# Fitting a minibinder to a helix end on a Neisseria isomerase

A serine at the end of a helix, just ahead of a glycine-containing loop, marked the centre of this site on 5-carboxymethyl-2-hydroxymuconate isomerase from Neisseria. All structures and binding effects described here came from computational prediction, not from experiments.

Target sequence: MPHLIVEYSNNLNLPAQPLLHTLHGVLLASGQFEEDHIKVRARRYDDYLTGGSAAEGFVHLTLFLLDGRSEAVKHALGQALCDAVRQALGNETGIQITVDTRDMVRTTYAKIKI

Starting minibinder, 67 residues: MKETEKEEAREQFEKQAKRVAKRPGYFERLFNAYLPVIIQFAEAHGVSLDEAKERFRRLAEEIRASQ

This is the structural model for those sequences.
Amino acid sequence: MPHLIVEYSNNLNLPAQPLLHTLHGVLLASGQFEEDHIKVRARRYDDYLTGGSAAEGFVHLTLFLLDGRSEAVKHALGQALCDAVRQALGNETGIQITVDTRDMVRTTYAKIKI
Amino acid sequence: MKETEKEEAREQFEKQAKRVAKRPGYFERLFNAYLPVIIQFAEAHGVSLDEAKERFRRLAEEIRASQ
């Protein structure tokens, strides 16, 4: 049920699959989700401006999770994800890293596993 | 409801402590990744974050010592 979407500019030294494995591990360590429910994915953008510049870059994460957690828990989730992206970027600069955590409504969420 | 939340928080707290016990170097490097479960435990049980952190570390050490 949690969905983590990574959107990033194509001017980064950021291999997607190793990052996705790291982010999956962060979500698992958080104790908030069953492992087989975690879905992570990445989308690279070839056309973008960051602060009006194509030379600067971005990494934006959107975490969708079922509602009911405190703001403190969600803030800690977002910080952990942000830190993991920062570590993956090493010494690269000129990059804005942001994380948005969004509640999904439990009573209308639908899932089928086949 | 409140008792169910306490039980769930404790279960996840212990599960993650067991995971840390298997890979202790991992905890020190990625402590922030475990903060959500520690905070959730603190909230559900009415204890401070510092106390919950200490209890988490101690539980992981106890599990490791029993292996």

The binder's second helix lay across that serine, target Ser30, and reached a neighbouring stretch of the target between Ser70 and Asp83. Its first helix touched target Leu28 and Gly31. Each mutant was built on and compared with the reference, meaning the best design up to that point.

## The second helix over target Ser30

A33H/P36I changed two central binder residues. Ala33 had rested against target Val26 and shared a backbone hydrogen bond with Ser30, while Pro36 had nestled among target Ser30, Gln32, Ala76 and Leu77. Computed binding went down sharply. The binder could no longer be placed reliably, leaving no new contacts to interpret. Larger side chains may have crowded this close approach, though neither mutation could be blamed alone.

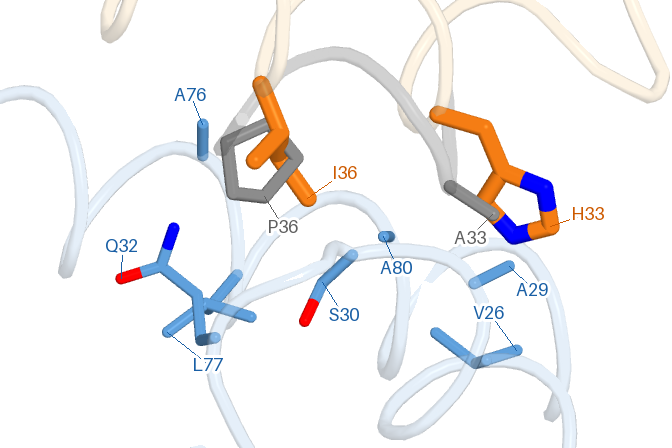
A33H/P36I, with old side chains in gray, new ones in orange and target residues, including Val26, Ser30 and Leu77, in blue. Each close-up shows one of several predicted models, with close polar atoms joined by dashes; the text counts only contacts that most of the models share.

N32R/P36V replaced the same proline along with binder Asn32, which had hydrogen-bonded to target Asp83. The pair was predicted to be severely damaging. Arg32 lay against target Ala80 and Asp83, and Val36 kept the proline's neighbours, but the binder shifted. Its Ala33 lost the backbone bond to target Ser30, and its Ile39 left target Val73. Touching the same residues was apparently not enough to keep the helix seated.

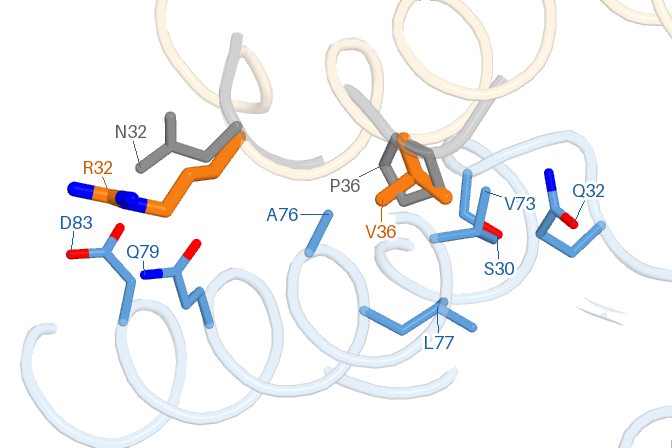
N32R/P36V beside target Ser30, Gln32, Ala76, Leu77 and Asp83.

## The first helix and the rim

K15R/L30Y altered a position in each of the first two binder helices, neither in lasting contact with the target. Computed binding went up, and this mutant became the reference. Arg15 formed a salt bridge with target Glu34, Tyr30 grazed target Gln87, and binder Val37 gained packing against target Ser30. Arginine's broad, charged tip pairs well with a carboxylate and plausibly helped, but the mutations were not tested separately.

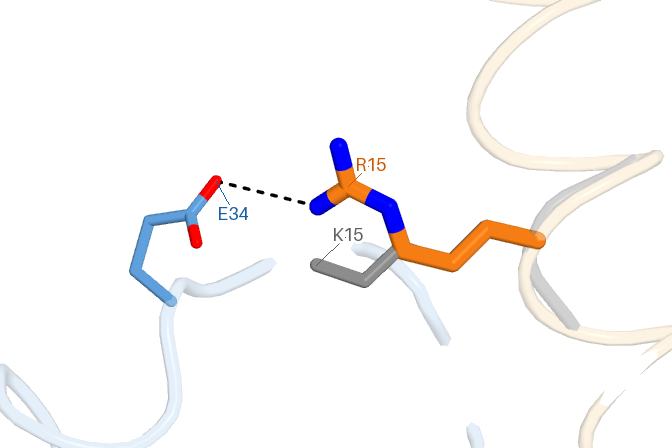
K15R with target Glu34.

R19Y put an aromatic ring in the first helix, where binder Arg19 had leaned on target Leu28. The mutation was predicted to be damaging. Tyr19 found no stable partner and Val37 lost its packing on target Ser30, although binder Gln16 gained hydrogen bonds to the target backbone at Leu28 and Ala29. In this setting, a rigid ring may have followed the leucine's surface less well than arginine's flexible chain.

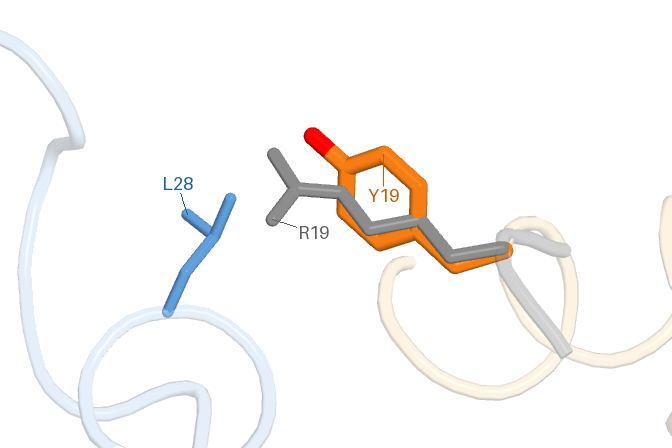
R19Y with target Leu28.

Q16A trimmed binder Gln16, which sat against target Ala29 and Gly31 in the reference. Computed binding went down. Ala16 made no persistent contact, suggesting that a methyl group was too short to span the gap between the first helix and the target.

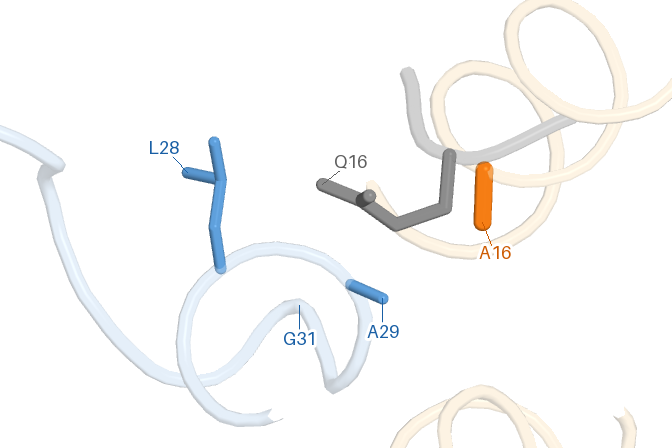
Q16A opposite target Leu28, Ala29 and Gly31.

## Around the target's Gly31 loop

R15G/P36I removed the arginine that paired with target Glu34 and exchanged the proline lodged between target Ser30 and Leu77. A large drop in computed binding followed. Gly15 had no steady partner, and although Ile36 touched the same residues as proline, binder Ala33 and Val37 lost their backbone bonds to target Ser30. New contacts from binder Gln16 and Tyr30 did not compensate. The branched isoleucine may have pushed the backbones apart, while glycine could also have loosened the first helix.

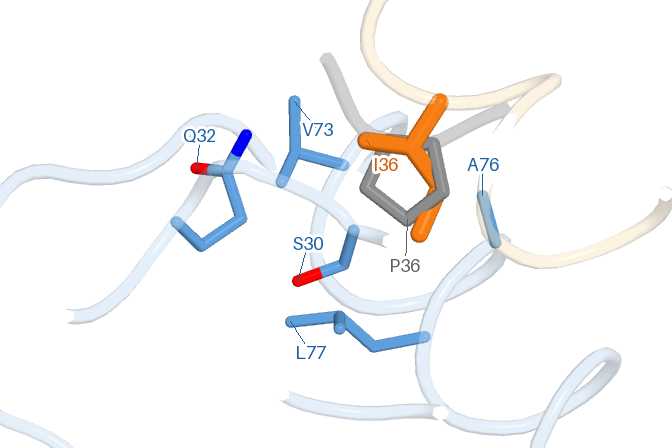
P36I among target Ser30, Gln32, Val73, Ala76 and Leu77.

V37A shortened binder Val37, which had covered target Ser30 and Gly31 while bonding to the Ser30 backbone. This was predicted to be damaging. Ala37 kept the hydrogen bond but gave up the packing. Binder Gln12 and Gln16 gained bonds to the target backbone, and the Arg15 salt bridge disappeared. Valine's methyl groups probably supplied useful cover over the loop, where glycine leaves the main chain exposed.

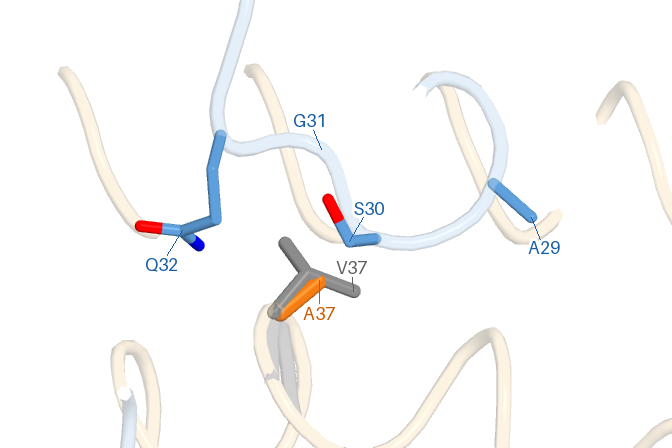
V37A beside target Ala29, Ser30, Gly31 and Gln32.

Q12N took one methylene from binder Gln12, which had only brushed target Gly31 and Glu34. It was predicted to be tolerated, with little change, and the reference was kept. Asn12 and binder Arg15 now hydrogen-bonded to the backbone of target Gly31, and binder Gln16 to that of target Leu28 and Ala29. However, the salt bridge to target Glu34 and the packing of Val37 on target Ser30 were lost, so gains and losses seemed to cancel.

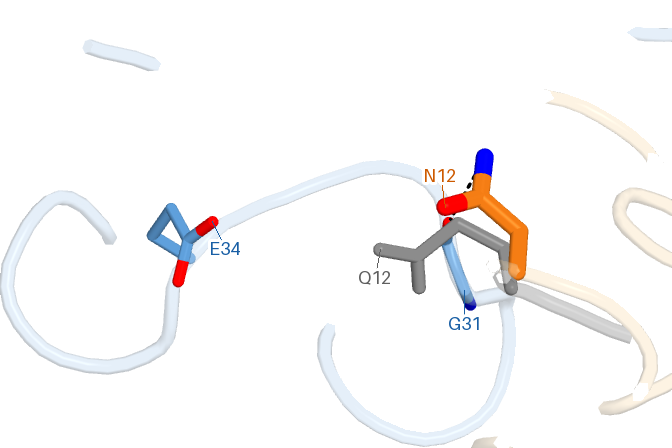
Q12N with target Gly31 and Glu34.

Q12N/Y34F combined that shortening with removal of the hydroxyl from binder Tyr34, a second-helix residue lying on target Ala29. The combination was predicted to be advantageous, and both mutations were carried forward. Phe34 still lay on Ala29, and the other contacts rearranged as they had with Q12N alone. The comparison pointed to Y34F as the source of the gain, at least alongside Asn12. The contacts did not reveal why, though a wholly nonpolar ring may have better suited the alanine's methyl group.

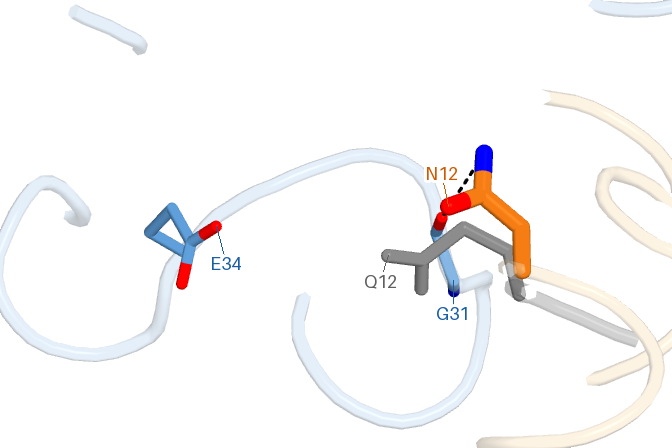
Q12N, from the Q12N/Y34F mutant, with target Gly31 and Glu34.

## Along the target helix from Val26 to Ser30

R19Y/K53E again replaced the arginine touching target Leu28, and also reversed the charge of binder Lys53, a third-helix residue with no regular target contact. Computed binding stayed about level, and neither mutation was adopted. Neither Tyr19 nor Glu53 engaged the target. Since R19Y alone had been unfavorable, either K53E offset its cost or the newer reference depended less on Arg19.

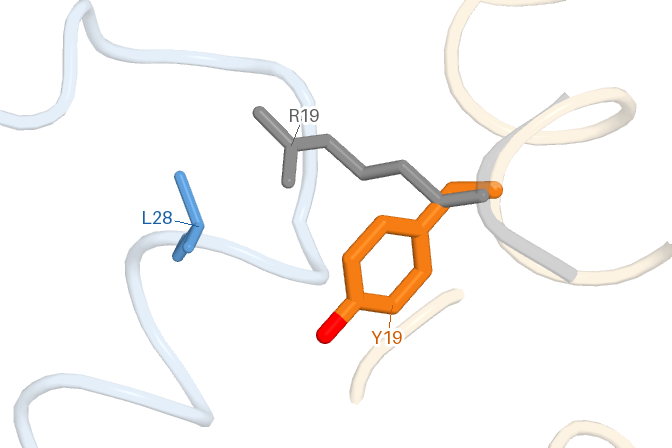
R19Y, from the R19Y/K53E mutant, with target Leu28.

A33Y/V37P changed the binder residues whose backbones bonded to target Ser30 and whose side chains met target Val26 and Gly31, respectively. Computed binding fell steeply. Tyr33 touched target Val26 and Ala80, and Pro37 touched Ser30, but their backbone bonds were gone, as were the hydrogen bonds from binder Arg15 and Gln16. Proline has no amide hydrogen to donate, and tyrosine needs far more room than alanine, so either could have disrupted the fit.

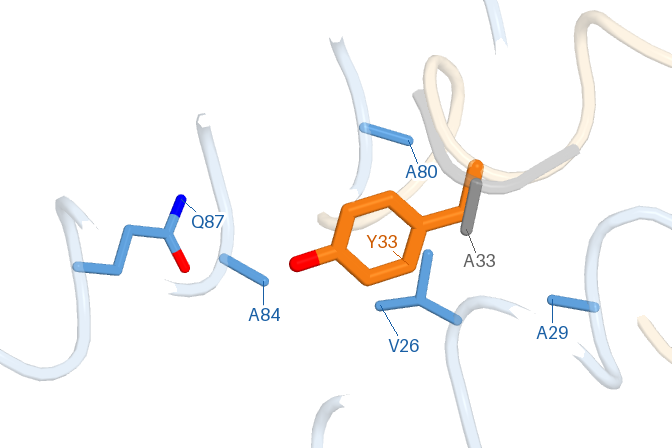
A33Y among target Val26, Ala29, Ala80, Ala84 and Gln87.

Q16A was then made in the newer reference, where binder Gln16 bonded to the backbone of target Leu28 and Ala29 and rested on Gly31. It was predicted to be damaging here too. Ala16 scarcely reached Ala29, and binder Arg15 lost its bond to target Gly31. Glutamine's length and amide group appeared well suited to a helix end, where backbone carbonyls lack their usual partners.

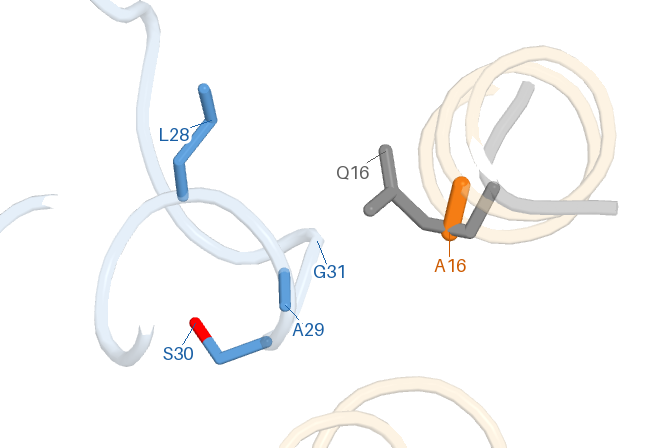
Q16A facing target Leu28, Ala29, Ser30 and Gly31.

## The start of the binder's second helix

Y26L swapped binder Tyr26, in marginal contact with target Ala29, for a smaller aliphatic residue. The swap was predicted to be tolerated but brought no clear gain, so the reference stood. Leu26 had no lasting target contact, which suggested that the ring's light touch had contributed little.

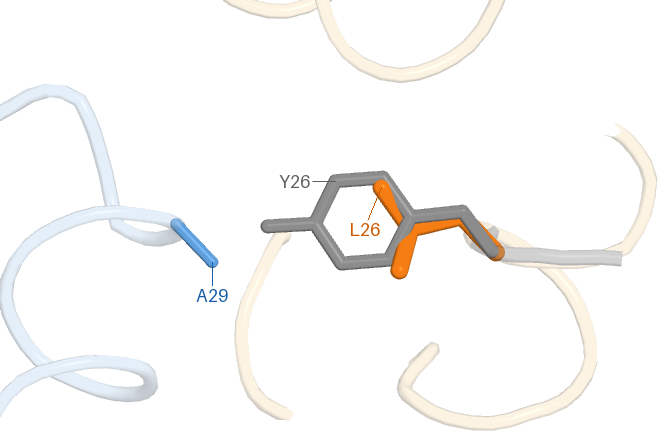
Y26L with target Ala29.

Y30N placed a small polar side chain at binder position 30, where tyrosine by then had no consistent target partner. Computed binding went up, making this mutant the reference. Asn30 did not engage the target either, so the contacts left the gain unexplained. One possibility was that an amide suited an exposed position better than a bulky ring.

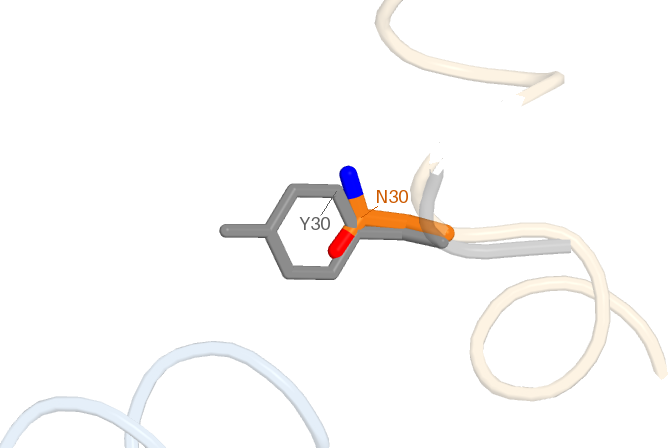
Y30N, with no target residue near enough to be drawn.

## Facing target Ala76 and Leu77

P36G removed the binder ring that fitted among target Ser30, Gln32, Ala76 and Leu77. This single mutation was predicted to be severely damaging, and no dependable arrangement of the complex emerged. Unlike the earlier pairs, it isolated the proline's importance. Glycine offers neither packing surface nor rigidity, and the mutants carrying valine or isoleucine had also fared badly despite supplying surface. Proline's compact shape and its constraint on the backbone therefore probably mattered beyond simple hydrophobicity.

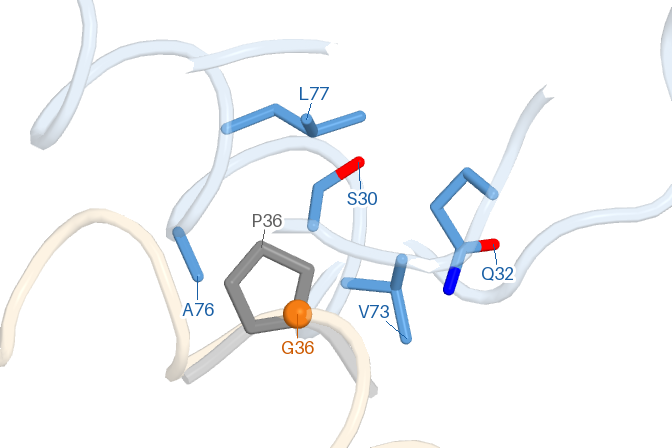
P36G among target Ser30, Gln32, Val73, Ala76 and Leu77.

K6R/L35M made conservative changes at binder Lys6, which had no steady target contact from the first helix, and Leu35, which skimmed target Ala76. Computed binding was essentially unchanged, and the pair was not retained. Arg6 remained unengaged, Met35 skimmed the same alanine, and binder Asn32 gained a contact with target Ala80. Both positions seemed peripheral enough to accept similar side chains.

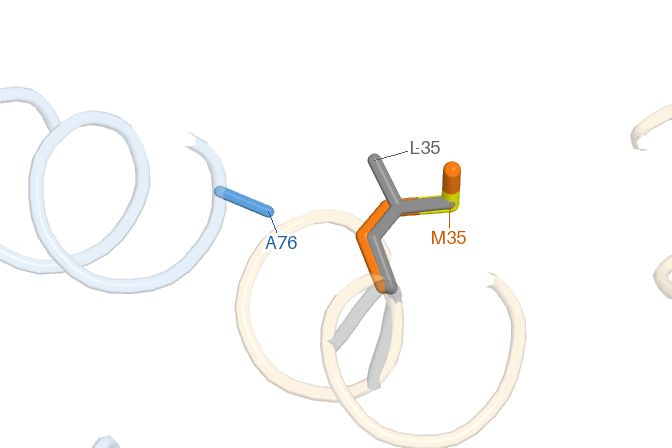
L35M with target Ala76.

## The interface as a whole

The best design was the reference established by Y30N. Relative to the start it carried Q12N/K15R/L30N/Y34F, its computed binding was much higher, and its interface was modelled with confidence.

Final sequence: MKETEKEEARENFERQAKRVAKRPGYFERNFNAFLPVIIQFAEAHGVSLDEAKERFRRLAEEIRASQ

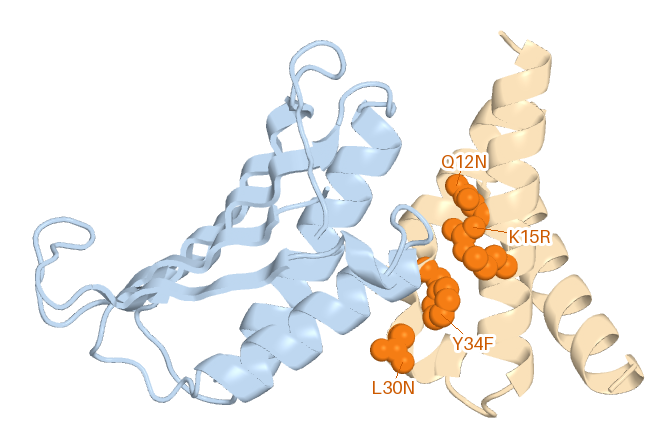
The whole final complex, with the target in pale blue, the binder in pale orange and side chains that differ from the start as orange spheres.

The predictions favored a second helix seated closely on target Ser30, with binder Pro36 tucked against target Ala76 and Leu77. Around the proline, they favored a small residue at 33 and valine at 37, each bonding to the Ser30 backbone, and phenylalanine at 34 over target Ala29. Binder Asn32, Gln40 and Glu43 added hydrogen bonds to target Asp83, Gln32 and Ser70, respectively, and Ile39 covered target Ala72 and Val73, although none of these was varied alone.

On the first helix, the favored design offered hydrogen-bond donors to the target's exposed backbone, most clearly Gln16, accompanied by Asn12 and Arg15. Arg19 was preferred over tyrosine in one setting, and at the rim asparagine was preferred over tyrosine at binder position 30. The predictions argued against replacing Pro36, trimming Gln16 or Val37 to alanine, and combining bulk at 33 with other changes beside target Ser30.